The target is a STAS domain-containing protein.

Target sequence: MEIRTLFDEVPYEFALEGRLDTNTAPQLEDFVGDLYAQAVSDIVVDMKKCDFVSSAGLRVIVAMQKRASSSNGSLVFRHVQDEVMDVFQMTGFDKILTFV

Starting nanobody, numbered sequentially along the chain: QVQLVESGGGLVQSGDSLRLSCTASGRNPNFYVMGWYRQAPGKRRELVADITSAGETYYADSVKGRFTISRDNTKDTVYLQMNSLKPEDTAVYYCNAYSLRLKTLYWGKGTQVTVSS

This is the structural model for those sequences.
Amino acid sequence: MEIRTLFDEVPYEFALEGRLDTNTAPQLEDFVGDLYAQAVSDIVVDMKKCDFVSSAGLRVIVAMQKRASSSNGSLVFRHVQDEVMDVFQMTGFDKILTFV
Amino acid sequence: QVQLVESGGGLVQSGDSLRLSCTASGRNPNFYVMGWYRQAPGKRRELVADITSAGETYYADSVKGRFTISRDNTKDTVYLQMNSLKPEDTAVYYCNAYSLRLKTLYWGKGTQVTVSS
């Protein structure tokens, strides 16, 4: 999975390209951990090229949402593919995440 | 409170053009992204096009080459130029906008576009 920075100011925008699964979820966790250490509080995630999210990936996304809520920041997902949106809907996360 | 107001919808013939506009009223936050969605009867609402404050655009495959999105950041207004309209473009078109400062996604009430053959 590739994590590609699209804009590194406000908001910090990056793309997930490939699969967010058990093998790649730690990569996302480490990446956003570095952003949090830099006091980044407004994050946009472009998922145009992300075609799969596992339960491990969902846990990282939920942690990101919890961090955004507790730090008075923002977390927004863009261009989520239908298959991945179905996963968010089946788990109820579509009701707590923001999609633009 | 911020409200989005769409205009420019109507009934047209296949092959015609329409221009939709959407303006934020009230106190206007700086919007990160503004966009257009549409919903045909019995179908899910789908993204048609969006544009960021930096001017980056996205188009659904079904409208590429026919539709053009633009925005005027000084007036918090987004436009959708729809050329070469087809009956399958018939839908209610909704404007939306997201404010990072207010952490709020706003939706318009929609405007009907009907394309007859």

All structures and changes in binding described here are computational predictions, not measurements.

Swapping in Y58F+Y98W is predicted to make the nanobody a stronger binder of the target. Binder position 58, in CDR2, rests against target loop residues K48 and H79, and phenylalanine keeps these contacts without the tyrosine hydroxyl. Position 98, in CDR3, lies on target V76, T98 and V100 both before and after the change. The larger indole plausibly covers this mostly nonpolar patch more fully, although the two mutations cannot be credited separately. Nearby, binder L100 gains contact with target V10 and D42, while binder K103 leaves target N72 and forms a salt bridge with D42. This candidate becomes the current lead.

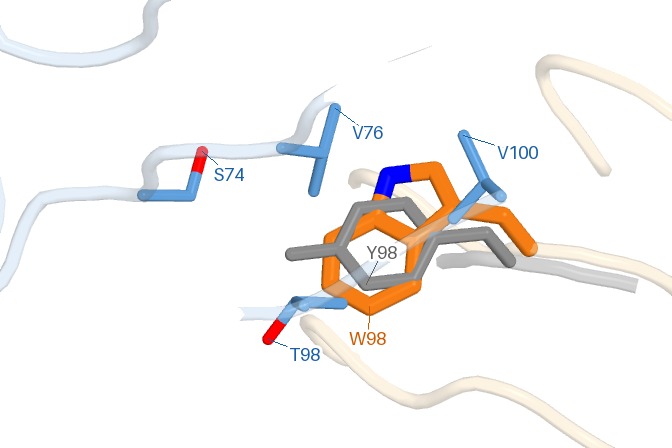
Y98W beside target S74, V76, T98 and V100, with the old side chain in gray, the new one in orange and the target's residues in blue. The close-ups each come from a single predicted structure, whose polar contacts are dashed; the discussion ignores those that don't recur across predictions.

Where V33I+E56N is made, the binder's predicted affinity climbs. In CDR1, V33 packs against target V100, and isoleucine, longer by one carbon, reaches target R78 as well. In CDR2, E56 has no consistent partner, and the neutral asparagine only grazes target L6. Binder Y32 and A54 both gain contact with target F7, while framework residue R44 gives up its salt bridges to target D82 and D86 and its hydrogen bond to Q89. Fuller packing may outweigh those polar losses, but either mutation could be responsible. Both are carried into the current lead.

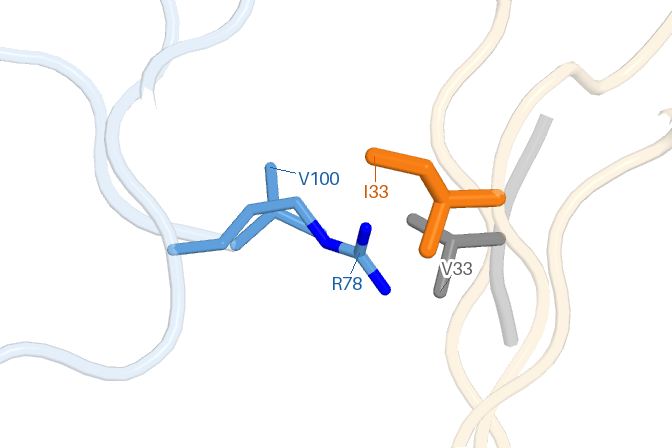
V33I shown with target R78 and V100.

If K103H+L105W is made, binding to the target is expected to be far poorer. In CDR3, K103 lies along target G73 and S74 and donates a hydrogen bond to the backbone of N72. Histidine, shorter and mostly uncharged, retains only the S74 contact. At binder position 105, tryptophan rests on target V100 just as leucine does, so its extra bulk finds no new partner. Losing the reach of lysine is a reasonable explanation, though the large ring may also fit badly. Neither mutation is kept.

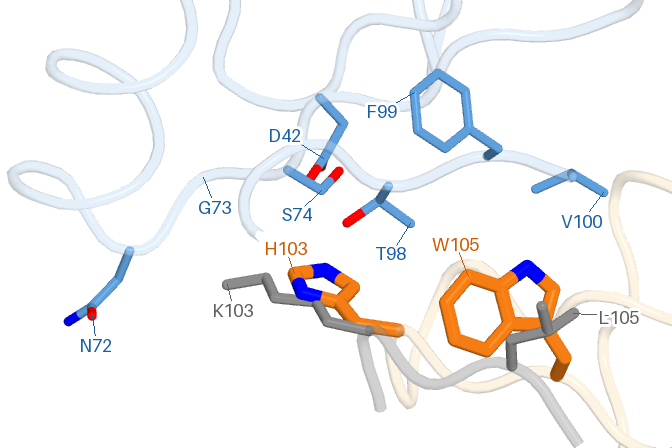
K103H+L105W with target D42, N72, G73, S74, T98, F99 and V100.

The expectation is that F58Y+W98Y weakens binding. This candidate restores both original tyrosines in a binder that now carries I33 and N56. Y58 holds on to target H79 but loses K48. Y98 covers the same target residues as tryptophan and adds S74, and binder K103 settles against target N72. However, binder Y32 and A54 come away from target F7, and binder D50 loses a hydrogen bond to target H79. The comparison again favors phenylalanine and tryptophan as a pair, perhaps because they seat the neighboring loops better, and the current lead retains them.

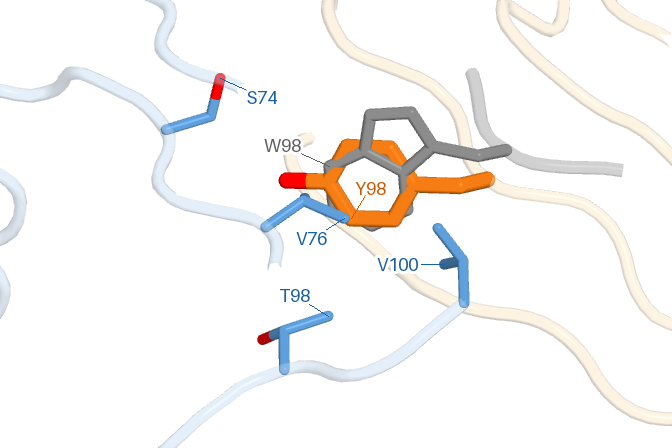
W98Y among target S74, V76, T98 and V100.

If the binder takes on Y32F+I33P, its engagement with the target is predicted to be impaired. Y32 in CDR1 does two jobs: its ring packs against target F7, P11 and V44, and it hydrogen bonds to the strand residue E13. Phenylalanine preserves the packing but has no hydroxyl to offer the carboxylate. Next door, proline only brushes target R78 and V100, where isoleucine makes firm contact, and it also constrains the loop backbone. Either loss could account for the result, and the current lead stays as it is.

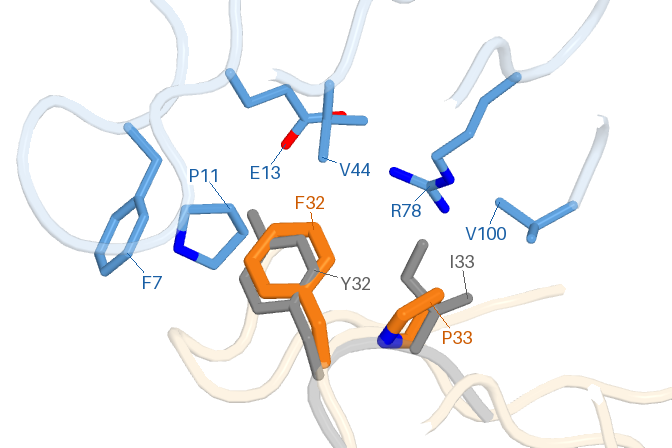
Y32F+I33P with target F7, P11, E13, V44, R78 and V100.

Swapping in T52M is expected to leave the nanobody a weaker binder. T52 in CDR2 makes only glancing contact with target E13 and R78, whereas methionine packs against R78. Binder R44 regains its links to target D86 and Q89, and binder K103 forms a salt bridge with target D42. Against these gains, binder Y32 loses target F7 and V44, and binder A54 loses F7. The longer side chain appears to win its own contact by shifting the binder off a more valuable nonpolar surface. Threonine is retained.

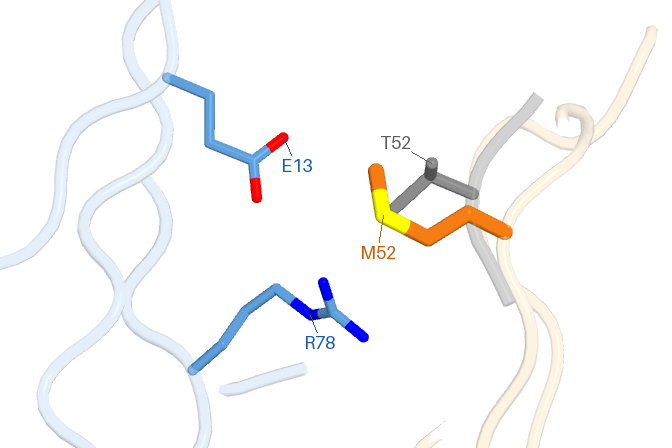
T52M next to target E13 and R78.

Where D50T+N96L is made, computed affinity falls steeply. D50 in CDR2 forms a salt bridge with target R78 and a hydrogen bond with H79. Threonine can still hydrogen bond to the arginine, but it offers no opposite charge and loses the histidine. Binder position 96 is at the fringe of target V100, whether it holds asparagine or leucine. Binder W98 picks up target S74, while binder K64 comes close to target K48, a potentially repulsive pairing. The missing carboxylate is the likeliest cause, although a cost from N96L cannot be excluded. The candidate is set aside.

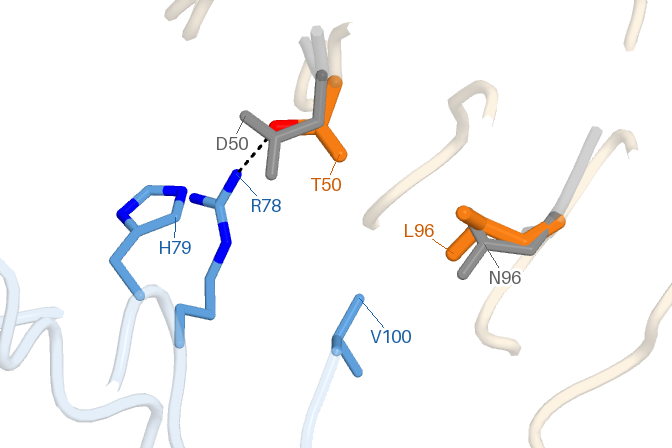
D50T+N96L with target R78, H79 and V100.

If T52N is made, binding is predicted to be comparable to that of the current lead. Asparagine replaces the light touch of threonine on target E13 and R78 with a hydrogen bond to E13, while binder K103 loses contact with target S74. A new hydrogen bond need not bring a net gain, since both partners must give up water to form it. Taken with the methionine result, this suggests that position 52 accommodates a small polar residue more readily than a long one. The current lead keeps T52.

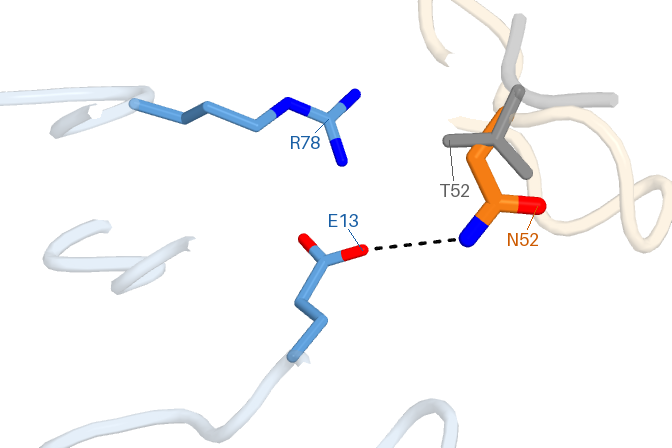
T52N next to target E13 and R78.

The prediction is that L100V strengthens binding. Binder position 100, in CDR3, packs against target loop residues V10 and P11 and the strand residue D42, and it has the same partners with either side chain. The contacts therefore do not explain the gain, though it belongs to this mutation alone. Valine is shorter and branches closer to the backbone, so it may fit the site with less strain or lose less freedom on binding. L100V joins the current lead.

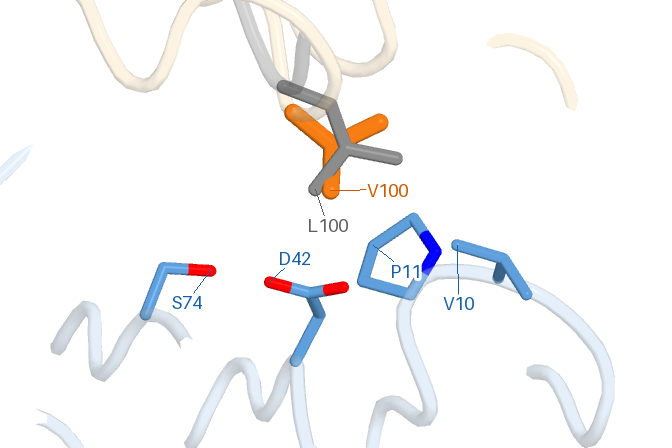
L100V with target V10, P11, D42 and S74.

If the binder takes on D50Q, its modelled engagement with the target is impaired. Glutamine hydrogen bonds to both target R78 and H79, but it loses the salt bridge to the arginine and the packing of aspartate against the histidine. Because nothing else is mutated, this is a cleaner test of position 50 than the threonine candidate. It suggests that a longer, neutral amide cannot replace a short, charged group here, even when both partners are still engaged. D50 remains.

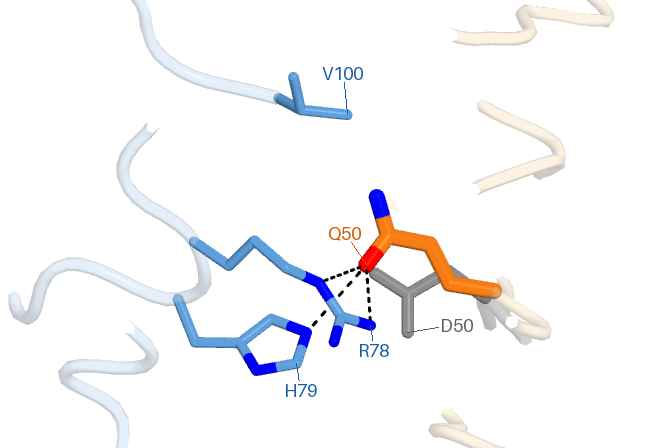
D50Q with target R78, H79 and V100.

Swapping in I33T+T52W is predicted to make the nanobody a far weaker binder. No reliable bound arrangement emerges, so the new contacts are unknown. Threonine puts a smaller, polar group where I33 packs against target R78 and V100. Tryptophan puts a very large ring beside target E13 and R78, at a position where methionine is already unfavorable. Lost packing and crowding are both plausible, and the current lead is unchanged.

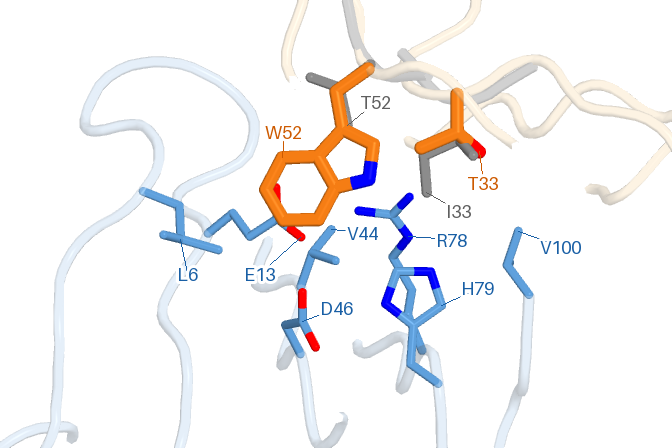
I33T+T52W laid onto the earlier design's pose, with target L6, E13, V44, D46, R78, H79 and V100.

Where Y32L+F58T is made, predicted affinity drops sharply. The position of this candidate on the target is too uncertain to assign contacts, so only what is removed can be described. Y32 supplies a ring against target F7, P11, E13 and V44, along with the hydrogen bond to E13, and F58 supplies a flat face against target K48 and H79. Leucine cannot make that hydrogen bond, and threonine is much smaller than phenylalanine. Removing aromatic support from both CDR1 and CDR2 probably costs too much, and neither mutation is adopted.

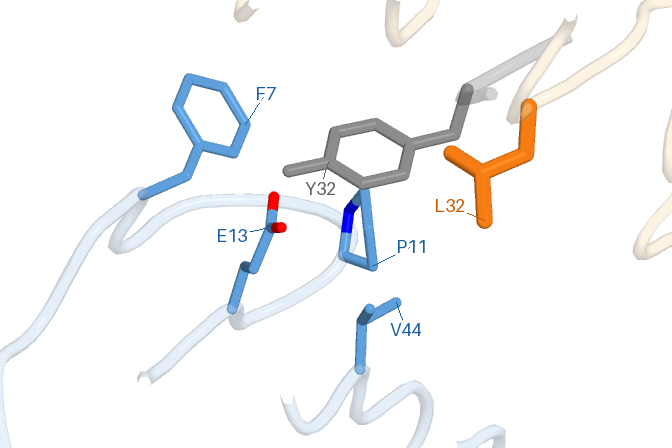
Y32L with target F7, P11, E13 and V44.

If F31I is made, binding is expected to be about the same. Neither phenylalanine nor isoleucine at this CDR1 position makes lasting contact with the target. Although it adjoins the heavily engaged Y32, position 31 seems to lie outside the binding surface, which would explain why exchanging one nonpolar side chain for another matters so little. The current lead keeps F31.

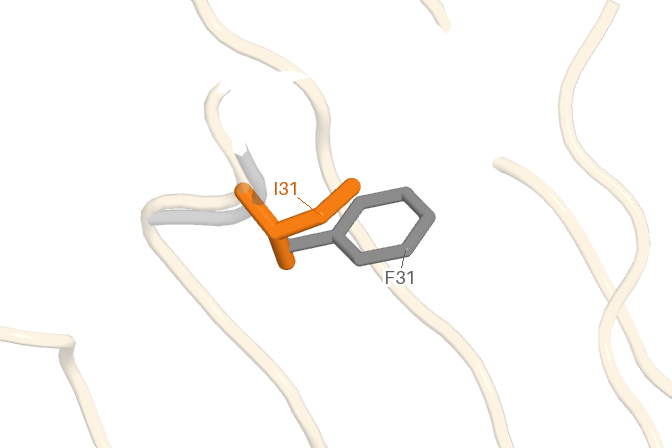
F31I, with no target residue close enough to be drawn.

The expectation is that D50Y+W98I greatly weakens binding, and the candidate finds no dependable placement on the target. Tyrosine substitutes a bulky neutral ring for the carboxylate that engages target R78 and H79. Isoleucine remains nonpolar but lacks the breadth of W98, which in the current lead spans target V44, V76 and V100. The result agrees with the other replacements of D50, though the share due to each mutation is unknown. Both are discarded.

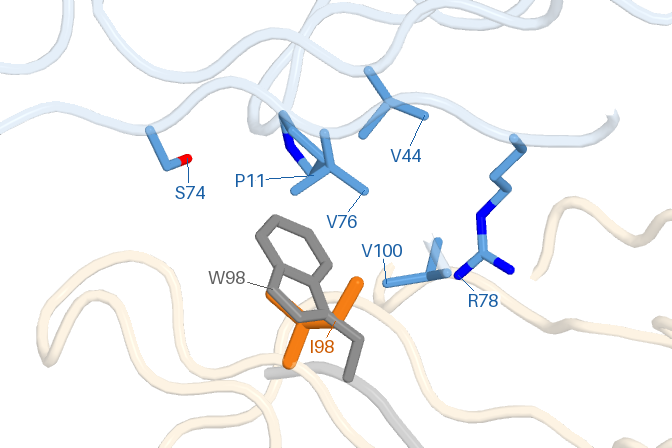
W98I with target P11, V44, S74, V76, R78 and V100.

If the binder takes on Y32W+V100A, its engagement with the target is predicted to be severely impaired. W32 still lies against target P11 and V44, but it loses F7 and E13, including the hydrogen bond. Alanine at binder position 100 gives up target V10, P11 and D42 and merely skims S74. The benefit of trimming leucine to valine thus does not appear to extend to a lone methyl group, although the change at position 32 confounds that reading. The current lead stands.

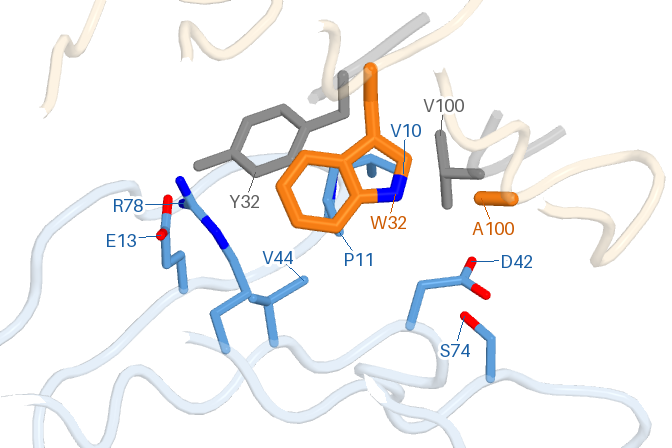
Y32W+V100A with target V10, P11, E13, D42, V44, S74 and R78.

Swapping in V100F+K103L is expected to leave the nanobody a much weaker binder. Phenylalanine at binder position 100 keeps target P11 and D42, loses V10, and spreads onto V44, S74 and V76. Leucine at position 103 hardly reaches target S74, whereas lysine packs along both G73 and S74. The ring may intrude on surface that binder Y32 and W98 already use, and leucine may be too short and nonpolar for its surroundings. Touching more target residues is no guarantee of a better fit, and this candidate is not taken forward.

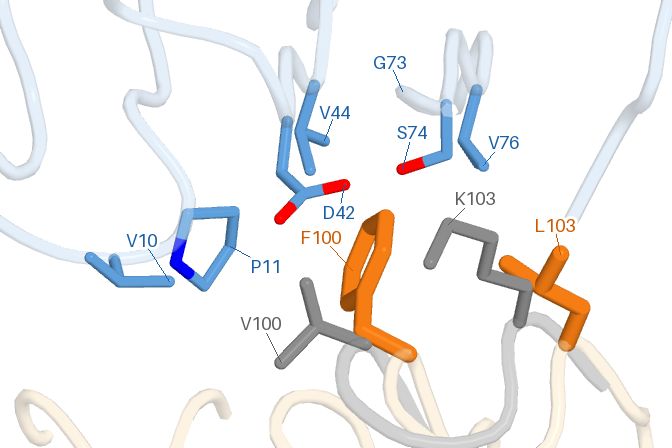
V100F+K103L with target V10, P11, D42, V44, G73, S74 and V76.

The best design overall is the current lead, which carries V33I+E56N+Y58F+Y98W+L100V. It has a confidently modelled interface and is predicted to bind far better than the starting nanobody.

Final sequence: QVQLVESGGGLVQSGDSLRLSCTASGRNPNFYIMGWYRQAPGKRRELVADITSAGNTFYADSVKGRFTISRDNTKDTVYLQMNSLKPEDTAVYYCNAWSVRLKTLYWGKGTQVTVSS

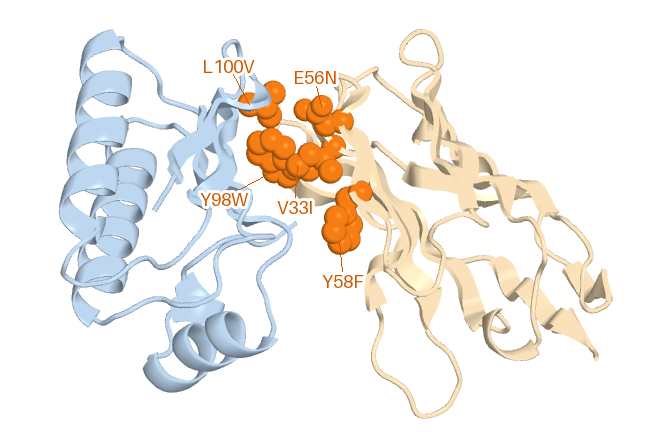
The final complex, with the target in pale blue, the binder in pale orange and the side chains that differ from the start as orange spheres.

Against this target, the predictions favor well-fitted nonpolar side chains with specific polar anchors. In CDR1, they favor tyrosine at binder position 32, packing against target F7, P11 and V44 and hydrogen bonding to E13, and isoleucine at 33 against target R78 and V100. In CDR2, they favor aspartate at 50 for target R78 and H79, a small polar residue at 52, and phenylalanine at 58 against target K48 and H79, with binder A54 resting on target F7. In CDR3, they favor tryptophan at 98 over target V44, V76 and V100, a compact valine at 100 against target V10, P11 and D42, lysine at 103 along target G73 and S74, and leucine at 105 on target V100. Binder position 31 tolerates isoleucine as well as phenylalanine.

The clearest things to avoid are removing the charge at binder position 50 and lengthening the side chain at 52. Replacing Y32 or K103, shrinking I33, F58 or W98, and moving to alanine or phenylalanine at binder position 100 are also disfavored, though that evidence comes from paired mutations. Extra bulk or an extra hydrogen bond is not predicted to help in itself, and the designs that fare best keep the packing around target F7 and the salt bridge to target R78 intact.